Side-chain replacements in a nanobody against a universal stress protein

The starting design is a 113-residue nanobody, modelled against a universal stress protein from Pseudomonadota.

Target sequence: MFKNVLLAVDLNHDASWKKALPVAIANCKSTGARLHVVMVMPDFGMTIVATQFPKDFAKKLRDETERHLKEFVDKHVTPAIDAKYAVLAGGTVYELILRYAEQHSIDLIIMAAYRPDFKTFLLGPNAERVARHAKASVLVVRE

Starting nanobody: QVQLQESGGGLVQAGGSLRLSCAASGNISRFFAKGWYRQAPGKEREFVAAIFKSGDTSYADSVKGRFTISRDNAKNTVYLQMNSLKPEDTAVYYCASGLIAYWGQGTQVTVSS

The two are predicted to dock like this:
């Protein structure tokens, strides 16, 4: 049925993956689909912190996020699944997810419908925007 | 949920030192970035220092060489050692975990000339 599955995660908020990850794994195991686990870094030009970060900060943050995401995939995704991971940056969350999905021929996008507090990311609105604009099928996992 | 509480602020004379602590109610050792930010009156909140899960660090140019970020994962605590303090370091200092996902309430640091 589906051949390339994307799971969007925010590893700072367990609600973004705690229910969605098992759903993605079950789907990929049953179909033999490849799993892409992606995490979006915030666009620092649009955050509530309007300070200039050091030149090396963005690279260090990306490297650390990739390391963390790799560890997450190694720990939580069975080797029986062909899994890939990617850290996305340089845009809005939903746009980056949609672009990655098109570039990698994703036919199913899985996202959690959680809402962090007002002082953090609002992943719920991104799930809505992805569902509205994606060409792929979209599965929004509720808590 | 993670709750963060800063301590160690106060009044200090220029050239002096302070050590800030950030205690967390939840396990923060799993977060890939922890850090300190500050906000002076009438200014925007700015980055001060970060420590990554690997132990690597990053500092704002204005504090490099004077401030040191560290952590104690067993105590679920992040520290900021501030040496050679200047009046321009006067601000409310905020601890954050998960980059900017969780914030503390802030602790006032005032450096007199």
């Amino acid at each position: 049925m589906f051949k390339n599955v994307l799971l969007a995660v925010d590893l700072n908020h367990d609600a973004s993956w705690k229910k969605a990850l098992p759903v993605a794994i079950a789907n990929c195991k049953s179909t033999g689909a490849r799993l892409h686990v992606v995490m979006v870094m915030p666009d620092f030009g649009m955050t509530i912190v309007a300070t200039q970060f050091p030149k090396d900060f963005a690279k260090k943050l990306r490297d650390e996020t990739e390391r963390h995401l790799k560890e997450f995939v190694d720990k939580h995704v069975t080797p029986a699944i062909d899994a890939k991971y990617a850290v996305l940056a340089g845009g809005t969350v939903y746009e980056l997810i949609l672009r990655y999905a098109e570039q990698h021929s994703i036919d199913l996008i899985i996202m959690a419908a959680y809402r962090p507090d007002f002082k953090t990311f609002l992943l719920g609105p991104n799930a809505e925007r992805v569902a509205r604009h994606a060409k792929a099928s979209v599965l929004v996992v509720r808590e | 949920q993670v709750q963060l509480q800063e301590s160690g602020g106060g009044l200090v004379q220029a050239g002096g030192s302070l050590r800030l602590s950030c205690a967390a109610s939840g396990n923060i050792s799993r977060f890939f970035a922890k850090g300190w930010y500050r906000q002076a009156p009438g200014k925007e909140r700015e980055f001060v220092a970060a420590i990554f899960k690997s132990g690597d660090t990053s500092y704002a140019d204005s504090v490099k060489g004077r401030f040191t970020i560290s952590r104690d994962n067993a105590k679920n605590t992040v520290y900021l050692q501030m040496n050679s303090l200047k009046p321009e370091d006067t601000a409310v200092y905020y601890c954050a975990s998960g980059l900017i996902a969780y914030w503390g309430q802030g602790t006032q640091v005032t450096v007199s000339s």

Every structure and outcome here comes from computer prediction, and none from an experiment. Residues are numbered sequentially along each chain, not by an antibody scheme.

The binder's CDR1 reaches target Asn12, Asp14, Met39, Leu61 and His68, while CDR2 lies along the target helix that carries Phe57 through Glu71. CDR3 meets target Asn12 and a nonpolar patch formed by Pro42, Phe44, Phe57 and Leu61. Framework residues Tyr37 and Phe47 together cover target Val49, Phe53, Pro54 and Phe57. All replacements below are in the binder.

1. The first trial changes arginine 30 to glutamine in CDR1. The arginine forms a salt bridge with target Asp14, and its backbone hydrogen-bonds to target His68. The replacement is predicted to be neutral and is not kept. Gln30 only grazes these partners, suggesting that neither interaction is essential.

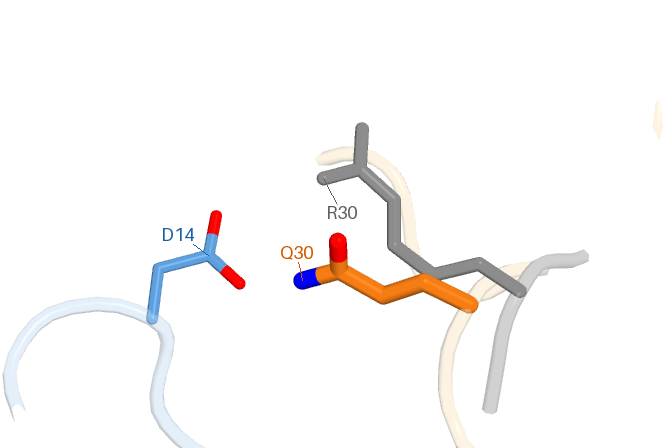
Arginine 30 to glutamine beside target Asp14, with the old side chain gray, the new one orange and the target blue. Throughout, dashed lines are the polar contacts of just the one model drawn; some don't hold up in repeat predictions, and the text doesn't count them.

2. In CDR3, the replacement is isoleucine 100 to threonine, at a position with no consistent target contact. It ranks level with the starting design, which stays. The smaller, polar Thr100 just brushes target Phe44, so there is probably little to gain or lose.

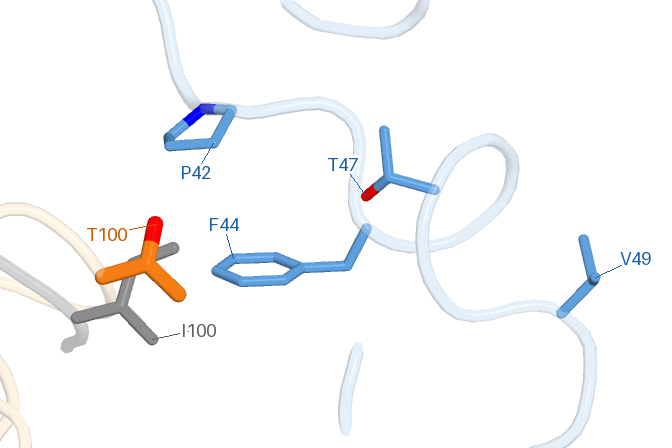
Isoleucine 100 to threonine, with target Pro42, Phe44, Thr47 and Val49.

3. This trial takes aspartate 56 to serine in CDR2, where the aspartate rests against target Lys60 and pairs with its charge. The prediction is essentially unchanged, and the aspartate stays. Ser56 only skims target Lys60 and Glu64. Binder Ser58 gains contact with target Phe57, while binder Phe32 loses target Met39. This salt bridge also appears dispensable.

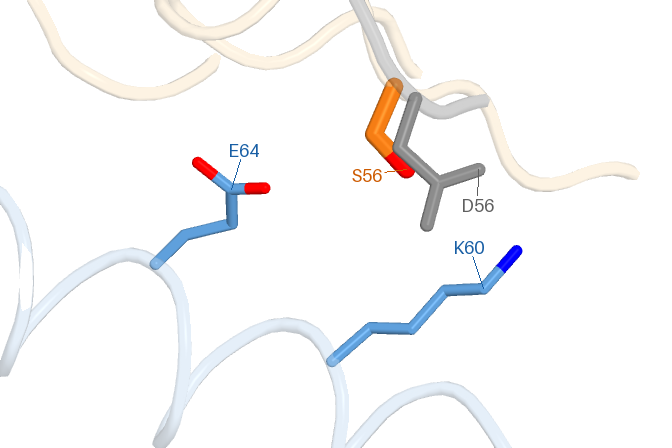
Aspartate 56 to serine, with target Lys60 and Glu64.

4. Next is leucine 99 to threonine in CDR3. The leucine lies against target Pro42, Phe44, Phe57 and Leu61. The change is predicted to be tolerated, without gain, and is dropped. Thr99 makes only faint contact with target Asn12, His13 and Phe44, and the interface rearranges. Binder Phe32 trades target Leu61 for Leu11 and Thr65, and binder Ala33 reaches target Phe44. The links from binder Arg30 to target His68 and from binder Lys53 to target Glu71 disappear. The new packing may offset these losses.

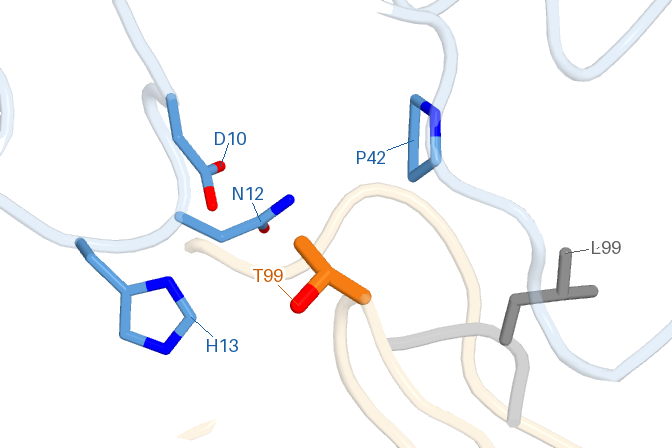
Leucine 99 to threonine, with the old binder overlaid on the new pose beside target Asp10, Asn12, His13 and Pro42.

5. The replacement is phenylalanine 32 to tyrosine in CDR1, where the ring contacts target Met39, Leu61 and His68. It comes out even in the prediction and is not kept. Tyr32 has the same partners, and binder Ser58 picks up target Phe57. The added hydroxyl seems to fit without contributing much.

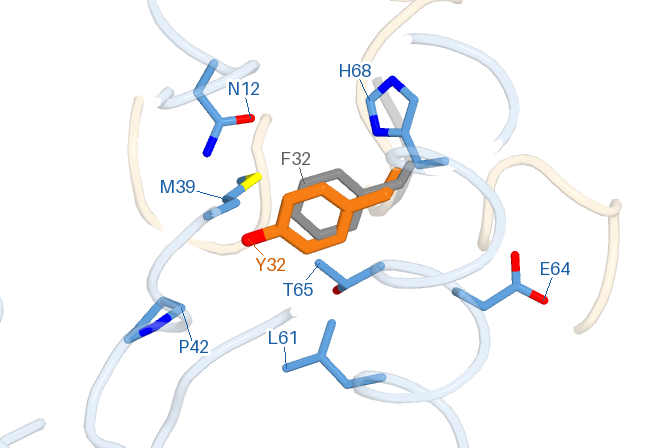
Phenylalanine 32 to tyrosine among target Asn12, Met39, Pro42, Leu61, Glu64, Thr65 and His68.

6. Changing tyrosine 102 to phenylalanine removes a CDR3 hydroxyl that hydrogen-bonds to the backbone of target Asn12. The calculation has no clear preference, so tyrosine stays. Phe102 leans on target His13 instead, which may compensate for the missing bond.

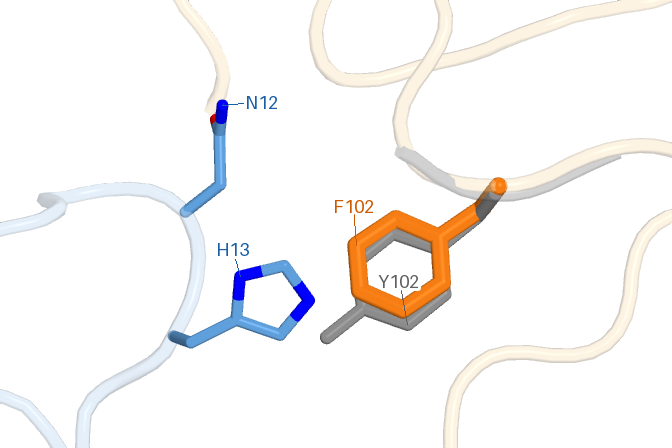
Tyrosine 102 to phenylalanine, with target Asn12 and His13.

7. This trial changes phenylalanine 52 to leucine in CDR2. The ring sits on the target helix at Phe57, Lys60, Leu61 and Glu64. The variant ranks about the same and is set aside. Leu52 covers the same residues, suggesting that an aliphatic side chain can do this job. Other contacts shift both ways: binder Ala50 gains target Phe57, for example, while binder Phe47 loses it.

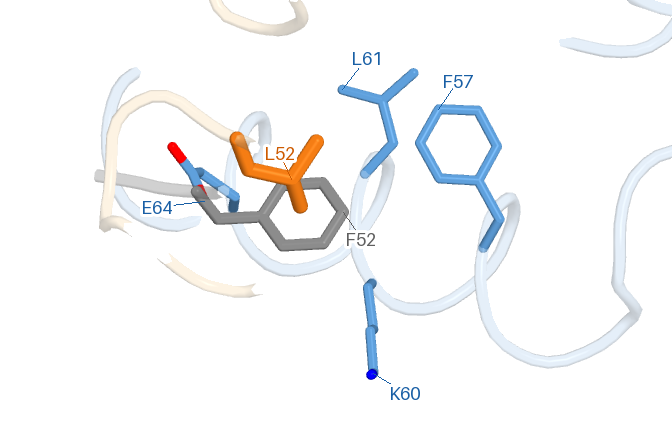
Phenylalanine 52 to leucine, with target Phe57, Lys60, Leu61 and Glu64.

8. The next replacement is phenylalanine 32 to valine, removing the ring that lies against target Met39, Leu61 and His68. It is predicted to be beneficial, and the variant becomes the best design so far. Val32 keeps target His68 and exchanges the other partners for Glu64 and Thr65, while binder Ser58 gains target Phe57. A compact, branched side chain may fit this stretch of helix better than either aromatic ring. The Ser58 contact is unlikely to explain the gain alone, since it also appears in neutral trials.

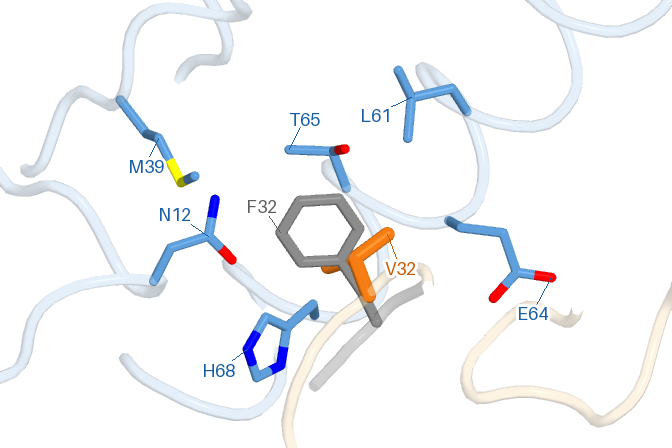
Phenylalanine 32 to valine among target Asn12, Met39, Leu61, Glu64, Thr65 and His68.

9. With Val32 carried forward, arginine 30 to glutamine is tried again. The arginine still pairs with target Asp14 and bonds through its backbone to target His68. The variant ranks level with the best design so far and is not kept. Gln30 retains the backbone bond without the salt bridge, again suggesting that the charge is optional.

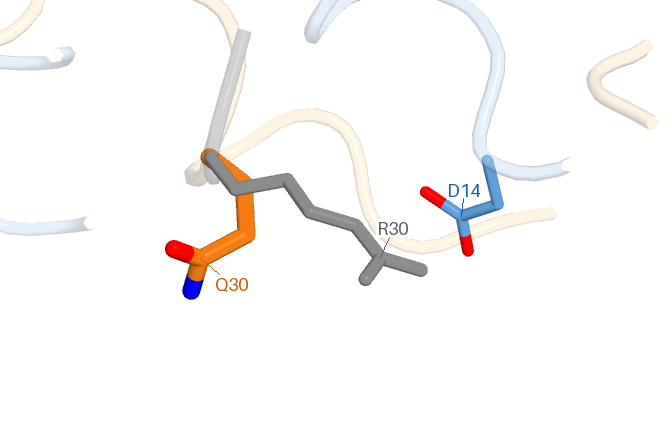
Arginine 30 to glutamine, shown with target Asp14.

10. In CDR2, the trial takes threonine 57 to asparagine. The threonine's backbone hydrogen-bonds to target Lys60. The change is predicted to be neutral and is dropped. Asn57 makes the same bond, and binder Arg45 gains contact with target Val49. A main-chain interaction probably depends little on which of these side chains is present.

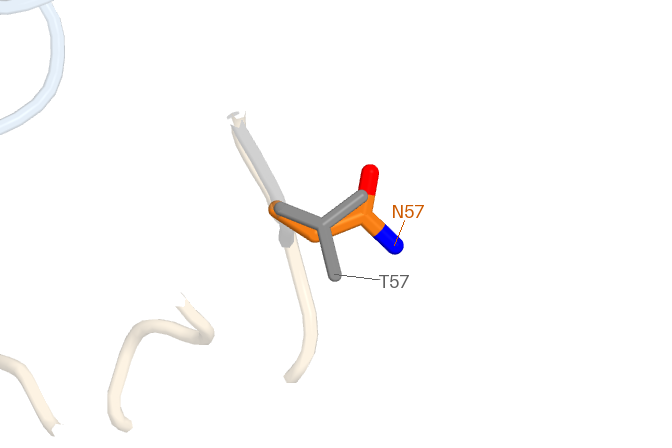
Threonine 57 to asparagine, with no target residue near enough to show.

11. The replacement is serine 58 to phenylalanine, at a CDR2 position touching target Phe57. It comes out neither ahead nor behind, and serine stays. The ring spans target Pro54, Phe57 and Lys60, and binder Ile100 and Ala101 reach target Pro42 and Asn12. However, binder Lys53, Ser54 and Thr57 lose hydrogen bonds to target His68, Glu64 and Lys60, respectively. Added packing and lost polar contacts may cancel.

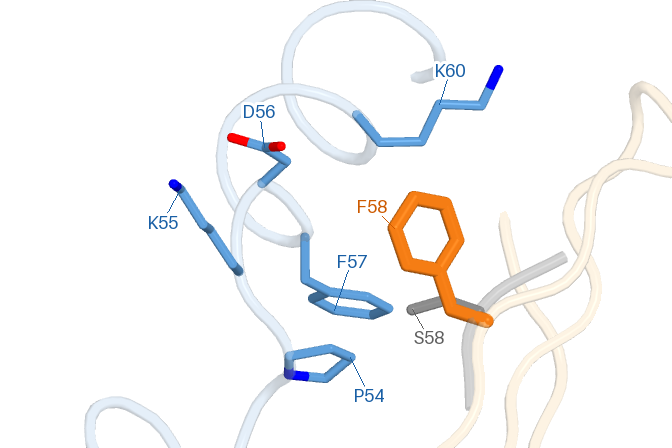
Serine 58 to phenylalanine, with target Pro54, Lys55, Asp56, Phe57 and Lys60.

12. This trial changes tyrosine 59 to phenylalanine in CDR2, where the tyrosine only brushes target Pro54. The ranking holds steady, and the replacement is not kept. Phe59 is just as peripheral, so the hydroxyl likely does little for the interface.

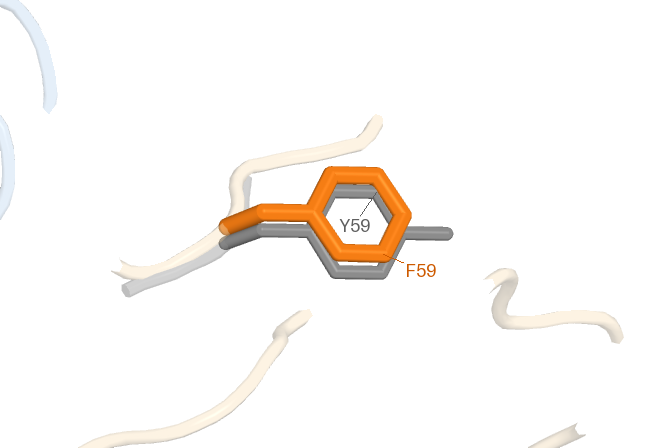
Tyrosine 59 to phenylalanine, with no target residue in drawing range.

13. Next is arginine 30 to lysine, at the salt bridge to target Asp14 and the backbone bond to target His68. It is predicted to be tolerated but brings no advantage, so arginine stays. Lys30 preserves both interactions, as might be expected of another long, positive side chain.

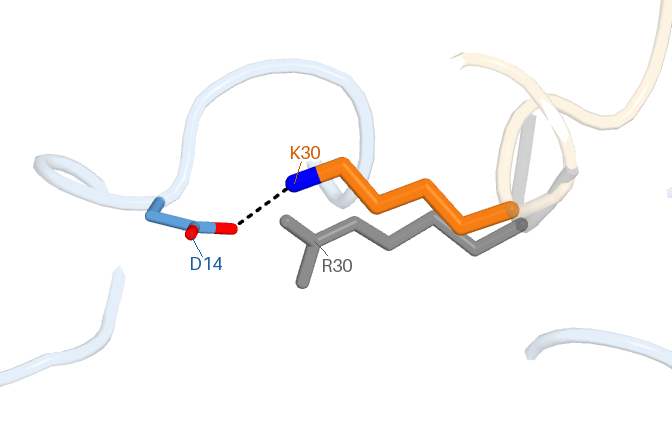
Arginine 30 to lysine beside target Asp14.

14. In CDR3, glycine 98 to alanine adds a methyl group where the glycine scarcely meets target Asn12. The variant ranks about the same and is set aside. Ala98 settles against that asparagine, while binder Lys53 loses its hydrogen bond to target His68. There seems to be room for the methyl, but no net benefit.

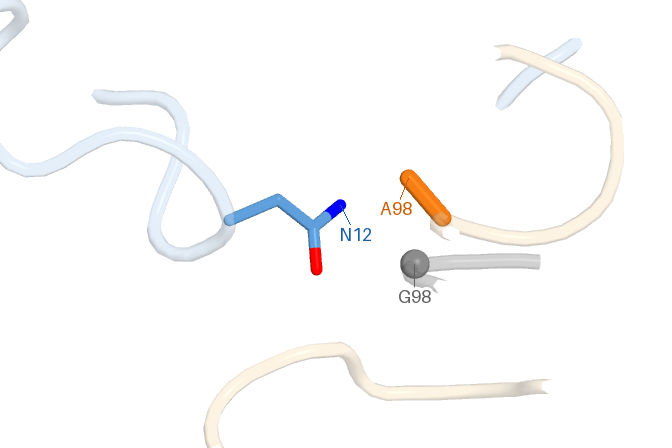
Glycine 98 to alanine beside target Asn12.

15. The replacement is tyrosine 59 to glutamine, removing a ring in glancing contact with target Pro54. It is predicted to be neutral and is not kept. Gln59 touches the proline just as lightly. Together with trial 12, this suggests that the interface needs neither ring nor hydroxyl here.

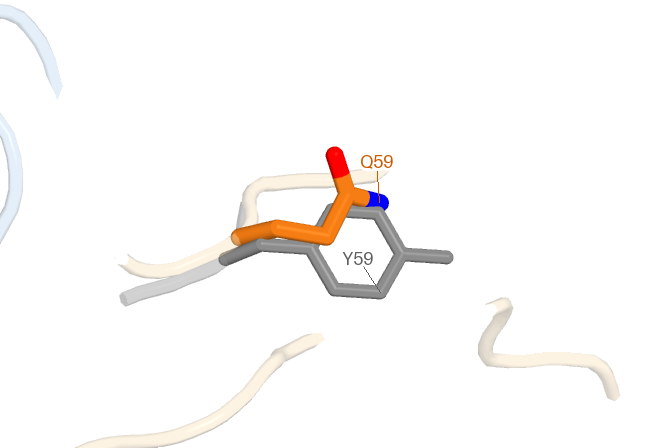
Tyrosine 59 to glutamine, with no target residue close enough to appear.

16. This trial takes leucine 99 to phenylalanine. In the best design so far, the leucine contacts target Phe44 and Phe57. The replacement is favored by the calculation and is carried forward with Val32. Phe99 keeps those partners and adds target Pro42, Phe53 and Leu61. The backbone of binder Gly98 now hydrogen-bonds to target Asn12, and a close approach of like charges between binder Asp56 and target Glu64 disappears. The larger ring probably fills this aromatic-rich patch between loop and helix more fully than leucine or threonine can.

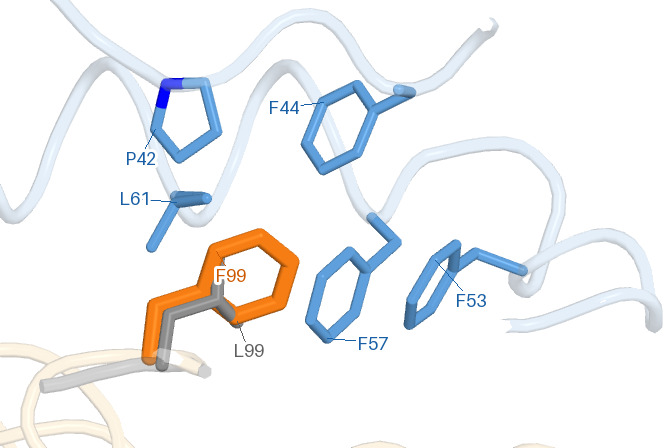
Leucine 99 to phenylalanine among target Pro42, Phe44, Phe53, Phe57 and Leu61.

17. Changing phenylalanine 99 to glycine removes the side chain that contacts target Pro42, Phe44, Phe53, Phe57 and Leu61. It is predicted to be deleterious, and phenylalanine stays. Gly99 only grazes target Pro42 and Phe44, although binder Ile100 now rests on the latter. Binder Tyr37 and Ala50 lose target Phe53 and Phe57, respectively, and binder Tyr102 loses its bond to target Asn12. Uncovering the patch is the likely cause, perhaps compounded by a more flexible CDR3.

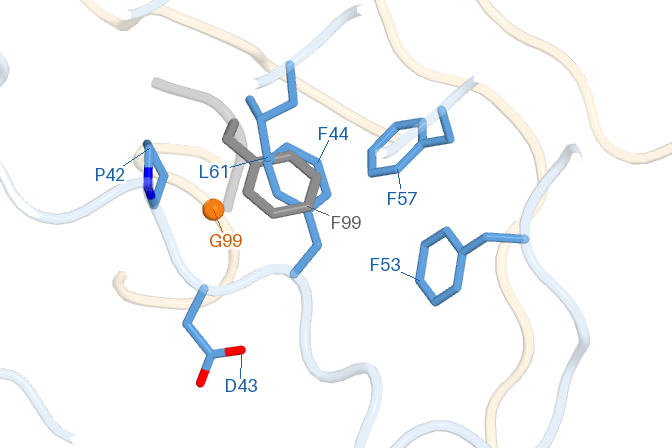
Phenylalanine 99 to glycine among target Pro42, Asp43, Phe44, Phe53, Phe57 and Leu61.

The best design overall combines phenylalanine 32 to valine with leucine 99 to phenylalanine. It ranks far better than the start, and its interface is predicted with confidence.

Final nanobody: QVQLQESGGGLVQAGGSLRLSCAASGNISRFVAKGWYRQAPGKEREFVAAIFKSGDTSYADSVKGRFTISRDNAKNTVYLQMNSLKPEDTAVYYCASGFIAYWGQGTQVTVSS

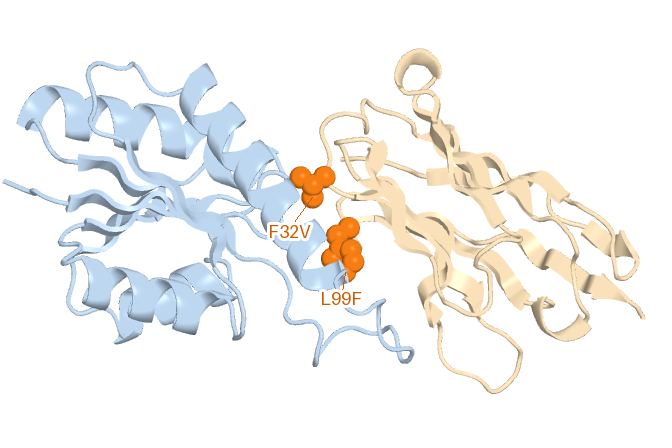
The final complex, with the target pale blue, the binder pale orange, and the replaced side chains Val32 and Phe99 as orange spheres.

Against this target, the predictions favor a large aromatic side chain at binder position 99, set among target Pro42, Phe44, Phe53, Phe57 and Leu61. At binder position 32, they favor compact valine against target Glu64 and His68. Around these sites, binder Tyr37 and Phe47 cover the nonpolar surface near target Phe53, and either phenylalanine or leucine at binder position 52 covers the helix.

Binder Arg30, Lys53, Ser54, Asp56 and Tyr102 supply polar contacts in the model, although the charges at 30 and 56 and the hydroxyl at 102 are individually dispensable where tried. The replacements at binder positions 57, 58, 59, 98 and 100 make little predicted difference. The choices to avoid, by these calculations, are keeping a bulky ring at 32 and stripping away the side chain at 99.